Swaps in a minibinder against the copper-sensing repressor CsoR

The target was the copper-sensing transcriptional repressor CsoR from Actinomycetota.

Target sequence: MDIPQSELADVIKRLKRVEGQIGGIVRMIEDGRDCSAVVTQLAAASKALSKAGFAVVSTGMRYCSTSEDGKARELDLRELERLFLSLA

Starting binder: MSEIEKLRKAFLKEAGPLLKEMKELGASEEDIQLAEVFTRMGDRYAIHLLSSPDSSSSAAISRLADKQADILSELREILEEVKKKKKKQ

This is the structural model for those sequences.
Amino acid sequence: MDIPQSELADVIKRLKRVEGQIGGIVRMIEDGRDCSAVVTQLAAASKALSKAGFAVVSTGMRYCSTSEDGKARELDLRELERLFLSLA
Amino acid sequence: MSEIEKLRKAFLKEAGPLLKEMKELGASEEDIQLAEVFTRMGDRYAIHLLSSPDSSSSAAISRLADKQADILSELREILEEVKKKKKKQ
């Protein structure tokens, strides 16, 4: 299945935010920040990445649900369901 | 009953009425299919965790609850879209 880039704009935005969070964590470590503070930010970044992953799958499902081809729609939705379980 | 089982039952208890209301409002086959896939995703994730005894940690329970909340939010958005379509008709 090929999801157009325009449908993934929010997903890209979420991923770019996670990228910034990771960069911030690297700087915290380089600055010698407390381990507890670093782990707290790692947990936040991990949660944000998980939400981005759900956003990819849910965006794909909404896009595929509009397909005129009911057979292709069913196959694509089942594949996205399987991909969701792999992210868990 | 395990915490995972409690969360699974609570999720289905919340998702069921949403699907019922969509159907009563005459939602399209496509909207119903999408809602059913989201519902099945939440249920299968919980069942997957139940088959993995080591997954009963507080972190695993928290992740399940977070995913269920995200899925219920999607279901509520679908329902609102269905309501909007009926207002225009």

However plausible, the structures and binding effects described here were computed, not measured.

1. F38M, Y45D and D66E sharply decreased predicted affinity relative to the parent (the best design so far, here the starting binder). The binder's Phe38 had rested on target Ser58 and Met61, Tyr45 on Phe84 and Ala88, and Asp66 had paired with Lys47. The variant had no reliable pose, but putting a carboxylate beside a nonpolar patch may have been costly.

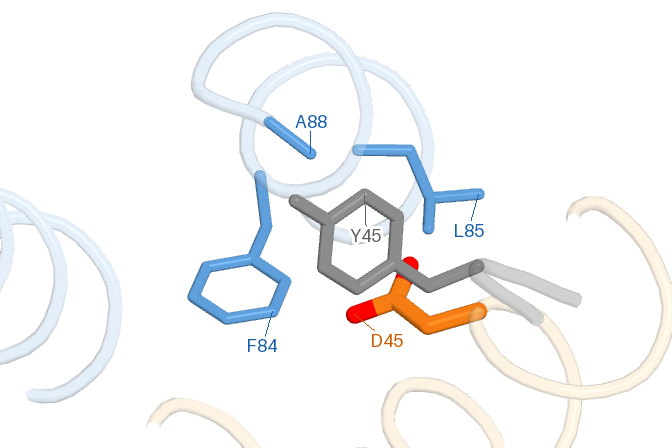
Y45D near target Phe84, Leu85 and Ala88, with the old side chain gray, the new one orange and target residues blue. Throughout, dashed lines are the polar contacts of just the one model drawn; only those that persist from model to model count as bonds in the text.

2. With Q33E, F38M and K67L, predicted affinity decreased. The binder's Glu33 turned a hydrogen bond to target Arg73 into a salt bridge, but lay near the target's like-charged Glu74. Met38 kept the phenylalanine's partners, while Leu67 exchanged hydrogen bonds to target Ser50 for packing on Phe54 and Phe84. Repulsion or the lost aromatic ring could explain the decline.

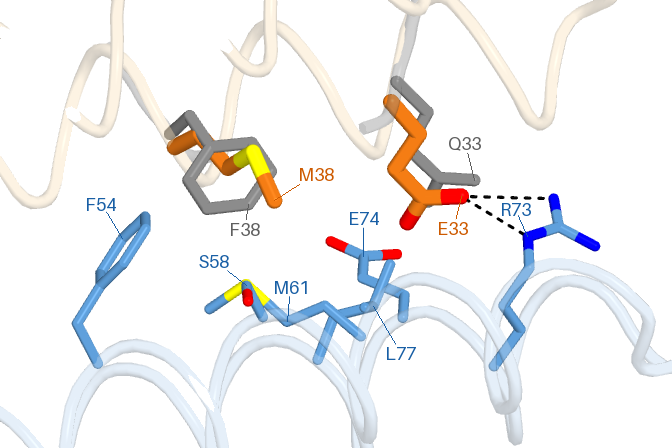
Q33E and F38M with target Phe54, Ser58, Met61, Arg73, Glu74 and Leu77.

3. E30L, R44D and D70S brought a large decrease in predicted affinity and left the pose uncertain. The binder's Glu30 had only grazed the target, whereas Arg44 and Asp70 had formed salt bridges with target Glu81 and Lys51. Reversing one of those charges and removing the other plausibly undid both pairings.

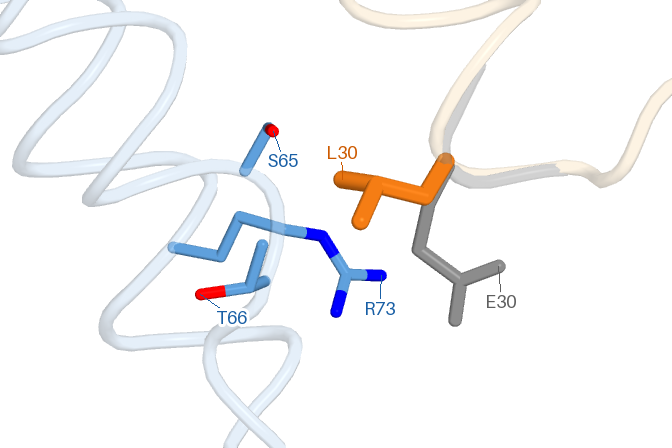
E30L laid onto the parent's pose, near target Ser65, Thr66 and Arg73.

4. Predicted affinity decreased with R40L and E81F. The binder's Arg40 had paired with target Glu81, which Leu40 scarcely reached. The binder's own Glu81 had paired with target Arg62, and phenylalanine there found no lasting partner. Two salt bridges were thus given up with almost no packing in return.

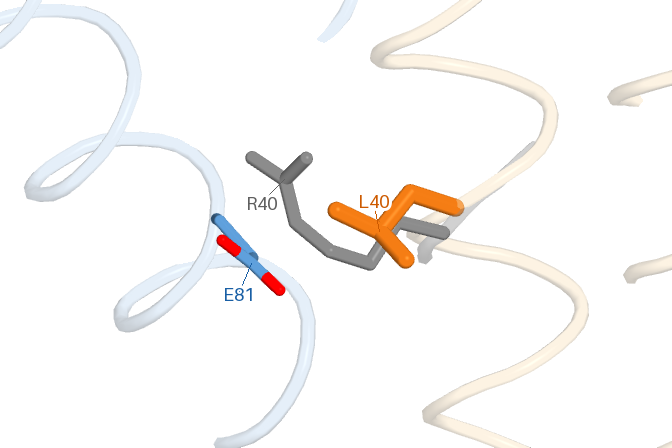
R40L beside target Glu81.

5. F38L with M41A decreased predicted affinity greatly, and no dependable pose emerged. The binder's Phe38 and Met41 had both covered target Met61, with Met41 also reaching Glu81 and Phe84. Shrinking both side chains probably left the nonpolar center underfilled.

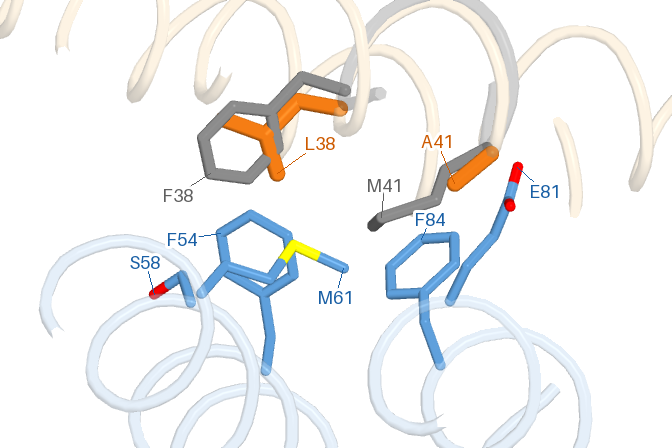
M41A and F38L with target Phe54, Ser58, Met61, Glu81 and Phe84.

6. F38Y, M41R and I78V also decreased predicted affinity steeply, again without a trustworthy pose. The binder's Ile78 had been marginal, just brushing target Arg62. The likelier problem was adding a hydroxyl and a charge where Phe38 and Met41 had packed against target Met61.

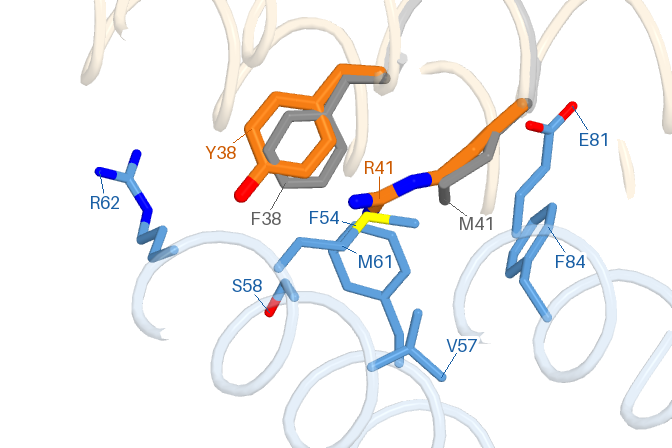
M41R and F38Y laid onto the parent's pose, near target Phe54, Val57, Met61 and Phe84.

7. V37S and K67L increased predicted affinity, and this design became the parent. The binder's Ser37 lost valine's contact with target Met61 but kept Leu77 and hydrogen-bonded to Glu81. Leu67 left target Ser50 for the rings of Phe54 and Phe84, suitable partners for an aliphatic side chain. The binder's Phe38 and Met41 also reached target Phe54, and Met41 added Val57, suggesting a better-filled core. K67L had appeared in step 2 as well, so it did not guarantee a gain.

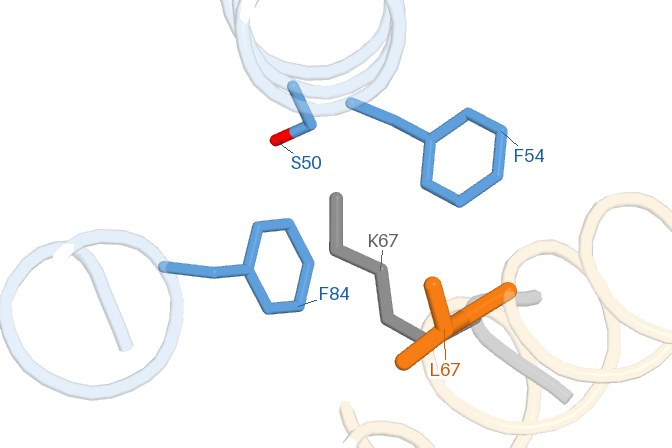
K67L with target Ser50, Phe54 and Phe84.

8. A decrease in predicted affinity followed M41L and L67M. The binder's Met41 had spanned target Phe54, Val57, Met61, Glu81 and Phe84, while the shorter, branched leucine met only Phe84 and Leu85. Met67 also lost target Phe54. Both swaps preserved hydrophobicity, so shape seemed to matter.

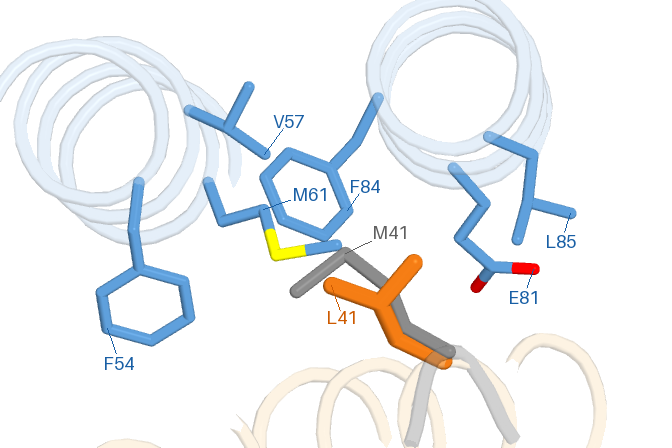
M41L with target Phe54, Val57, Met61, Glu81, Phe84 and Leu85.

9. After R44N, D66H and E74Y, predicted affinity decreased substantially and the binder could not be placed with confidence. Its Arg44 had lain against target Leu85, while Asp66 and Glu74 had paired with target Lys47 and Arg62. Removing two acids that faced positive charges was a plausible cause.

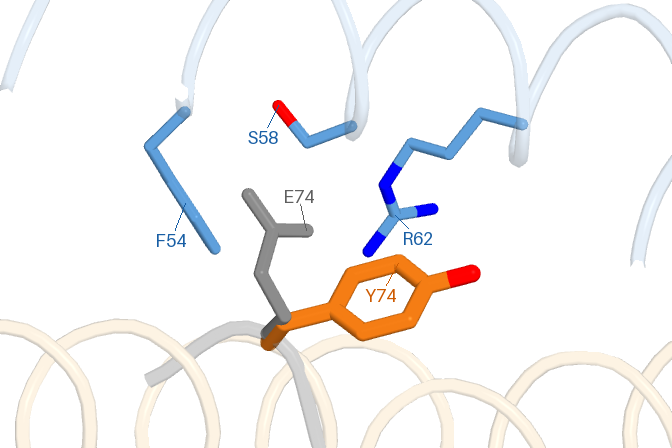
E74Y laid onto the parent's pose, near target Phe54, Ser58 and Arg62.

10. E30G, H48K and Q68K increased predicted affinity, and all three were carried into the new parent. Where the binder's His48 had only skimmed target Ala88, the longer Lys48 hydrogen-bonded to the backbone of Leu85 and Ala88, at the end of the target chain. Gly30 gave up a salt bridge that Glu30 had by then formed with target Arg73, and position 68 had no stable contact before or after. Lys48 offered the most visible explanation, though it was not tested alone.

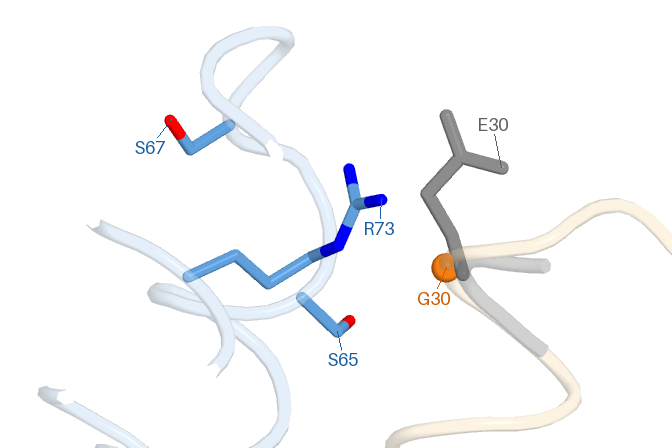
E30G near target Ser65, Ser67 and Arg73.

11. S37R and E81W produced a large decrease in predicted affinity. The binder's Arg37 formed salt bridges with target Glu74 and Glu81, but its Glu29 and Gln33 lost hold of target Arg73, and Trp81 abandoned Arg62. The bulky arginine may have won its pairings at its neighbors' expense.

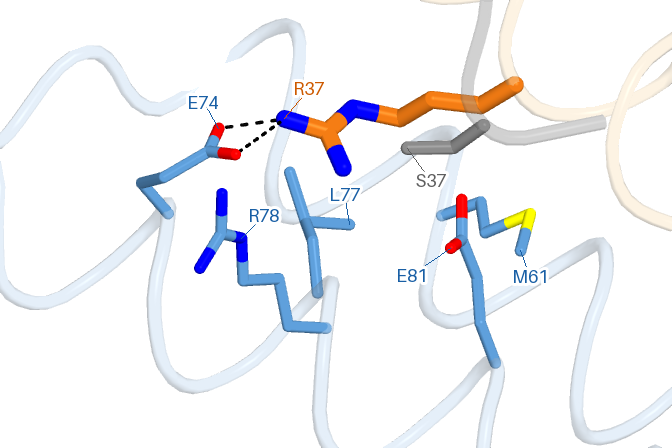
S37R with target Met61, Glu74, Leu77, Arg78 and Glu81.

12. With M41F and E74H, predicted affinity decreased markedly. The binder's Phe41 kept methionine's partners and added target Glu81 and Leu85, while His74 replaced the salt bridge to target Arg62 with a hydrogen bond. The binder's Glu29 and Gln33 again lost target Arg73, and Ser37 lost Leu77. Wider contact at position 41 apparently could not offset these losses.

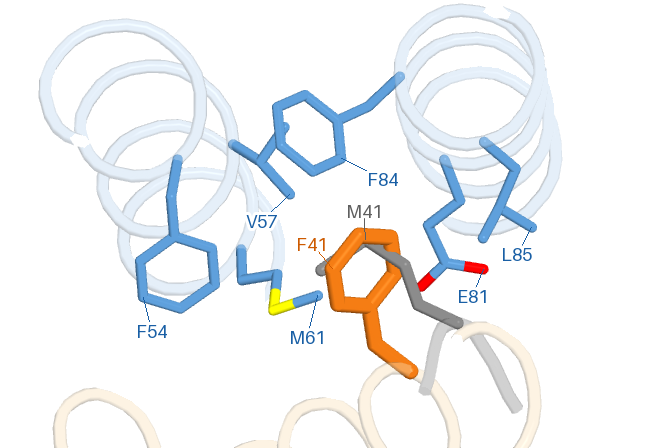
M41F with target Phe54, Val57, Met61, Glu81, Phe84 and Leu85.

13. L34K, K48H and L67V decreased predicted affinity by a wide margin. The binder's Lys34 lost leucine's packing on target Met61 and Ser65 and bonded to the backbone of Arg62. Nearby, the binder's Glu77 and Glu81 lost their salt bridges to that arginine, perhaps disturbed by the added positive charge. His48 forfeited the backbone hydrogen bonds, and the shorter Val67 no longer reached target Phe54.

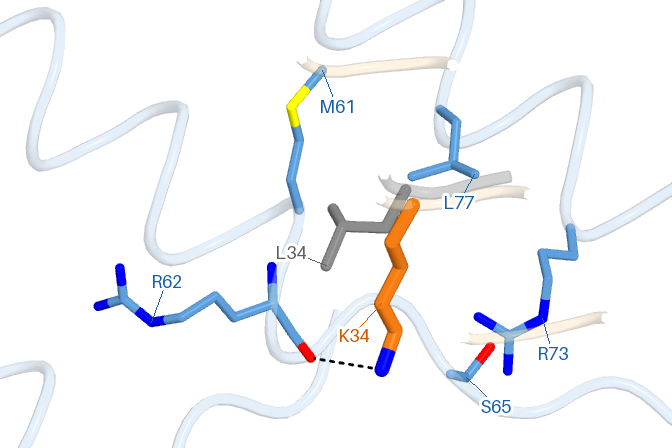
L34K with target Met61, Arg62, Ser65, Arg73 and Leu77.

14. L34A and E81P left predicted affinity essentially unchanged, and the parent was kept. The binder's Ala34 made only glancing contacts, and Pro81 lost the salt bridge to target Arg62. However, the binder's Ser37 gained target Met61, and Phe38 and Ile78 met Arg62, possibly compensating. Neither replaced residue appeared indispensable.

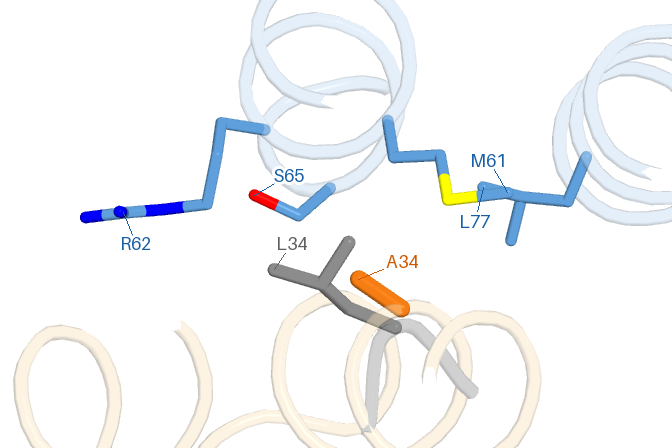
L34A with target Met61, Arg62, Ser65 and Leu77.

15. Predicted affinity held about level with E29D and I78L, so neither was adopted. The binder's shorter Asp29 lost the salt bridge to target Arg73, and Leu78 stayed as distant from Arg62 as isoleucine had. That peripheral salt bridge therefore seemed to contribute little, and its loss alone probably did not explain the earlier declines.

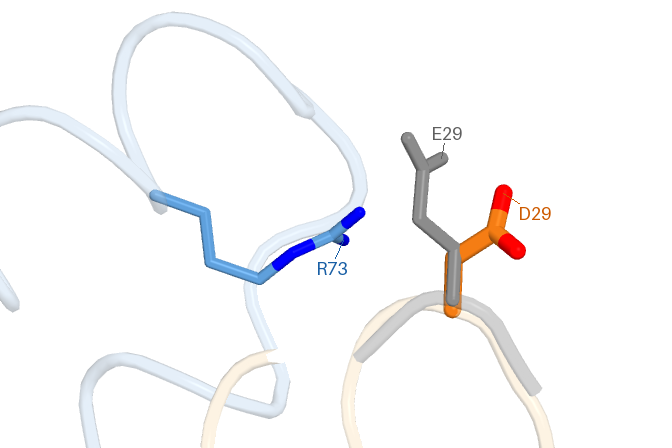
E29D beside target Arg73.

16. G30D and D70I decreased predicted affinity considerably. The binder's Asp30 paired with target Arg73, but Glu29 lost that same partner. Ile70 kept the packing on target Phe54 without aspartate's salt bridge to Lys51. As in step 3, the result suggested that position 70 benefited from an acid, although neither step isolated it.

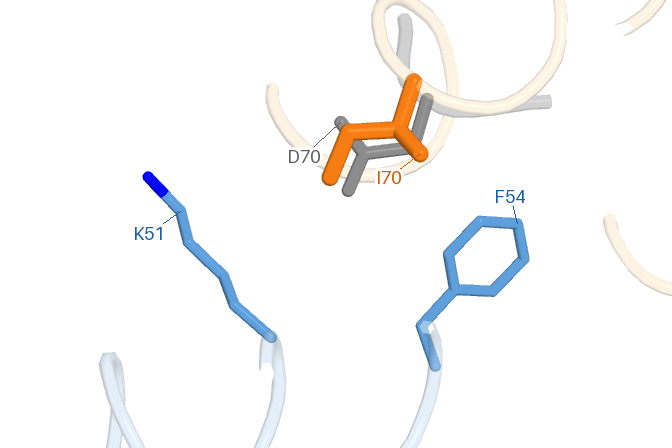
D70I with target Lys51 and Phe54.

17. For G30N, R44E and E74F, the decrease in predicted affinity was large. The binder's Asn30 gained hydrogen bonds to target Arg73 and the Ser65 backbone. However, Glu44 brought a like charge near target Glu81, and Phe74 merely leaned on Arg62, losing the salt bridge and the contact with Phe54. Poorer charge matching probably outweighed the new bonds.

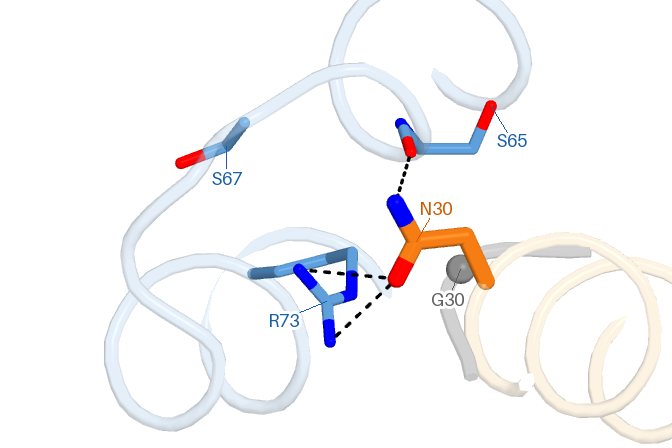
G30N with target Ser65, Ser67 and Arg73.

18. M41F and K48F decreased predicted affinity sharply. The binder's Phe41 gained target Glu81 but lost Phe54, and Phe48 lay against Leu85 and Ala88, unable to donate lysine's hydrogen bonds. Binder contacts with target Arg73 and Leu77 disappeared as in step 12, hinting that a rigid ring at position 41 shifted the helix.

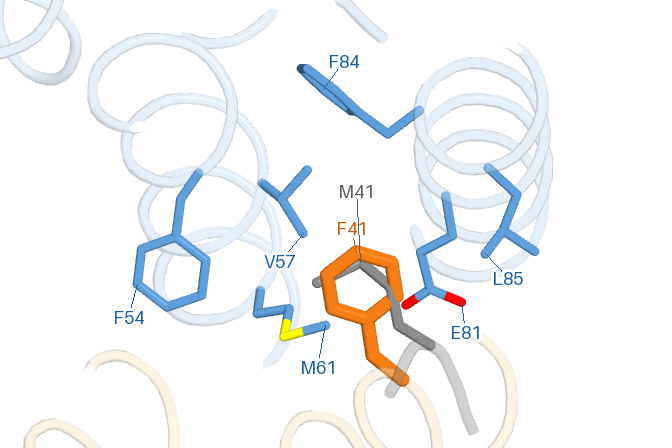
M41F with target Phe54, Val57, Met61, Glu81, Phe84 and Leu85.

The best design came from step 10 and carried E30G, V37S, H48K, K67L and Q68K. Its predicted affinity was far higher than that of the starting binder, and its interface was modelled with confidence.

Final binder: MSEIEKLRKAFLKEAGPLLKEMKELGASEGDIQLAESFTRMGDRYAIKLLSSPDSSSSAAISRLADLKADILSELREILEEVKKKKKKQ

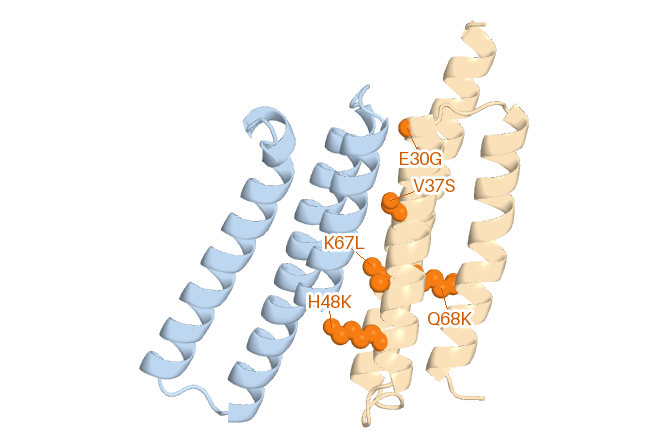
The final complex, with the target pale blue, the binder pale orange and side chains that differ from the start as orange spheres.

Although no swap was tested alone, the predictions favored a closely fitted nonpolar center over target Phe54, Val57, Met61 and Phe84. In the binder this meant an aromatic Phe38, a flexible Met41 and an aliphatic Leu67, supported by Ile71, with Tyr45 covering target Leu85 and Ala88.

Around that center, they favored binder acids at 66, 70 and 74, facing target Lys47, Lys51 and Arg62. Target Glu81 was suited by the binder's Arg40 and a small hydrogen-bonding residue at 37, and the target's terminal backbone by a long donor such as Lys48. Binder positions 29, 78 and 81 appeared more forgiving, as did alanine at 34.

The predictions argued against shrinking, enlarging or charging the binder's central side chains, replacing its acids at 70 and 74, or placing an acid at 44 near target Glu81. Extra contacts at the rim, particularly with target Arg73, did not make up for such changes.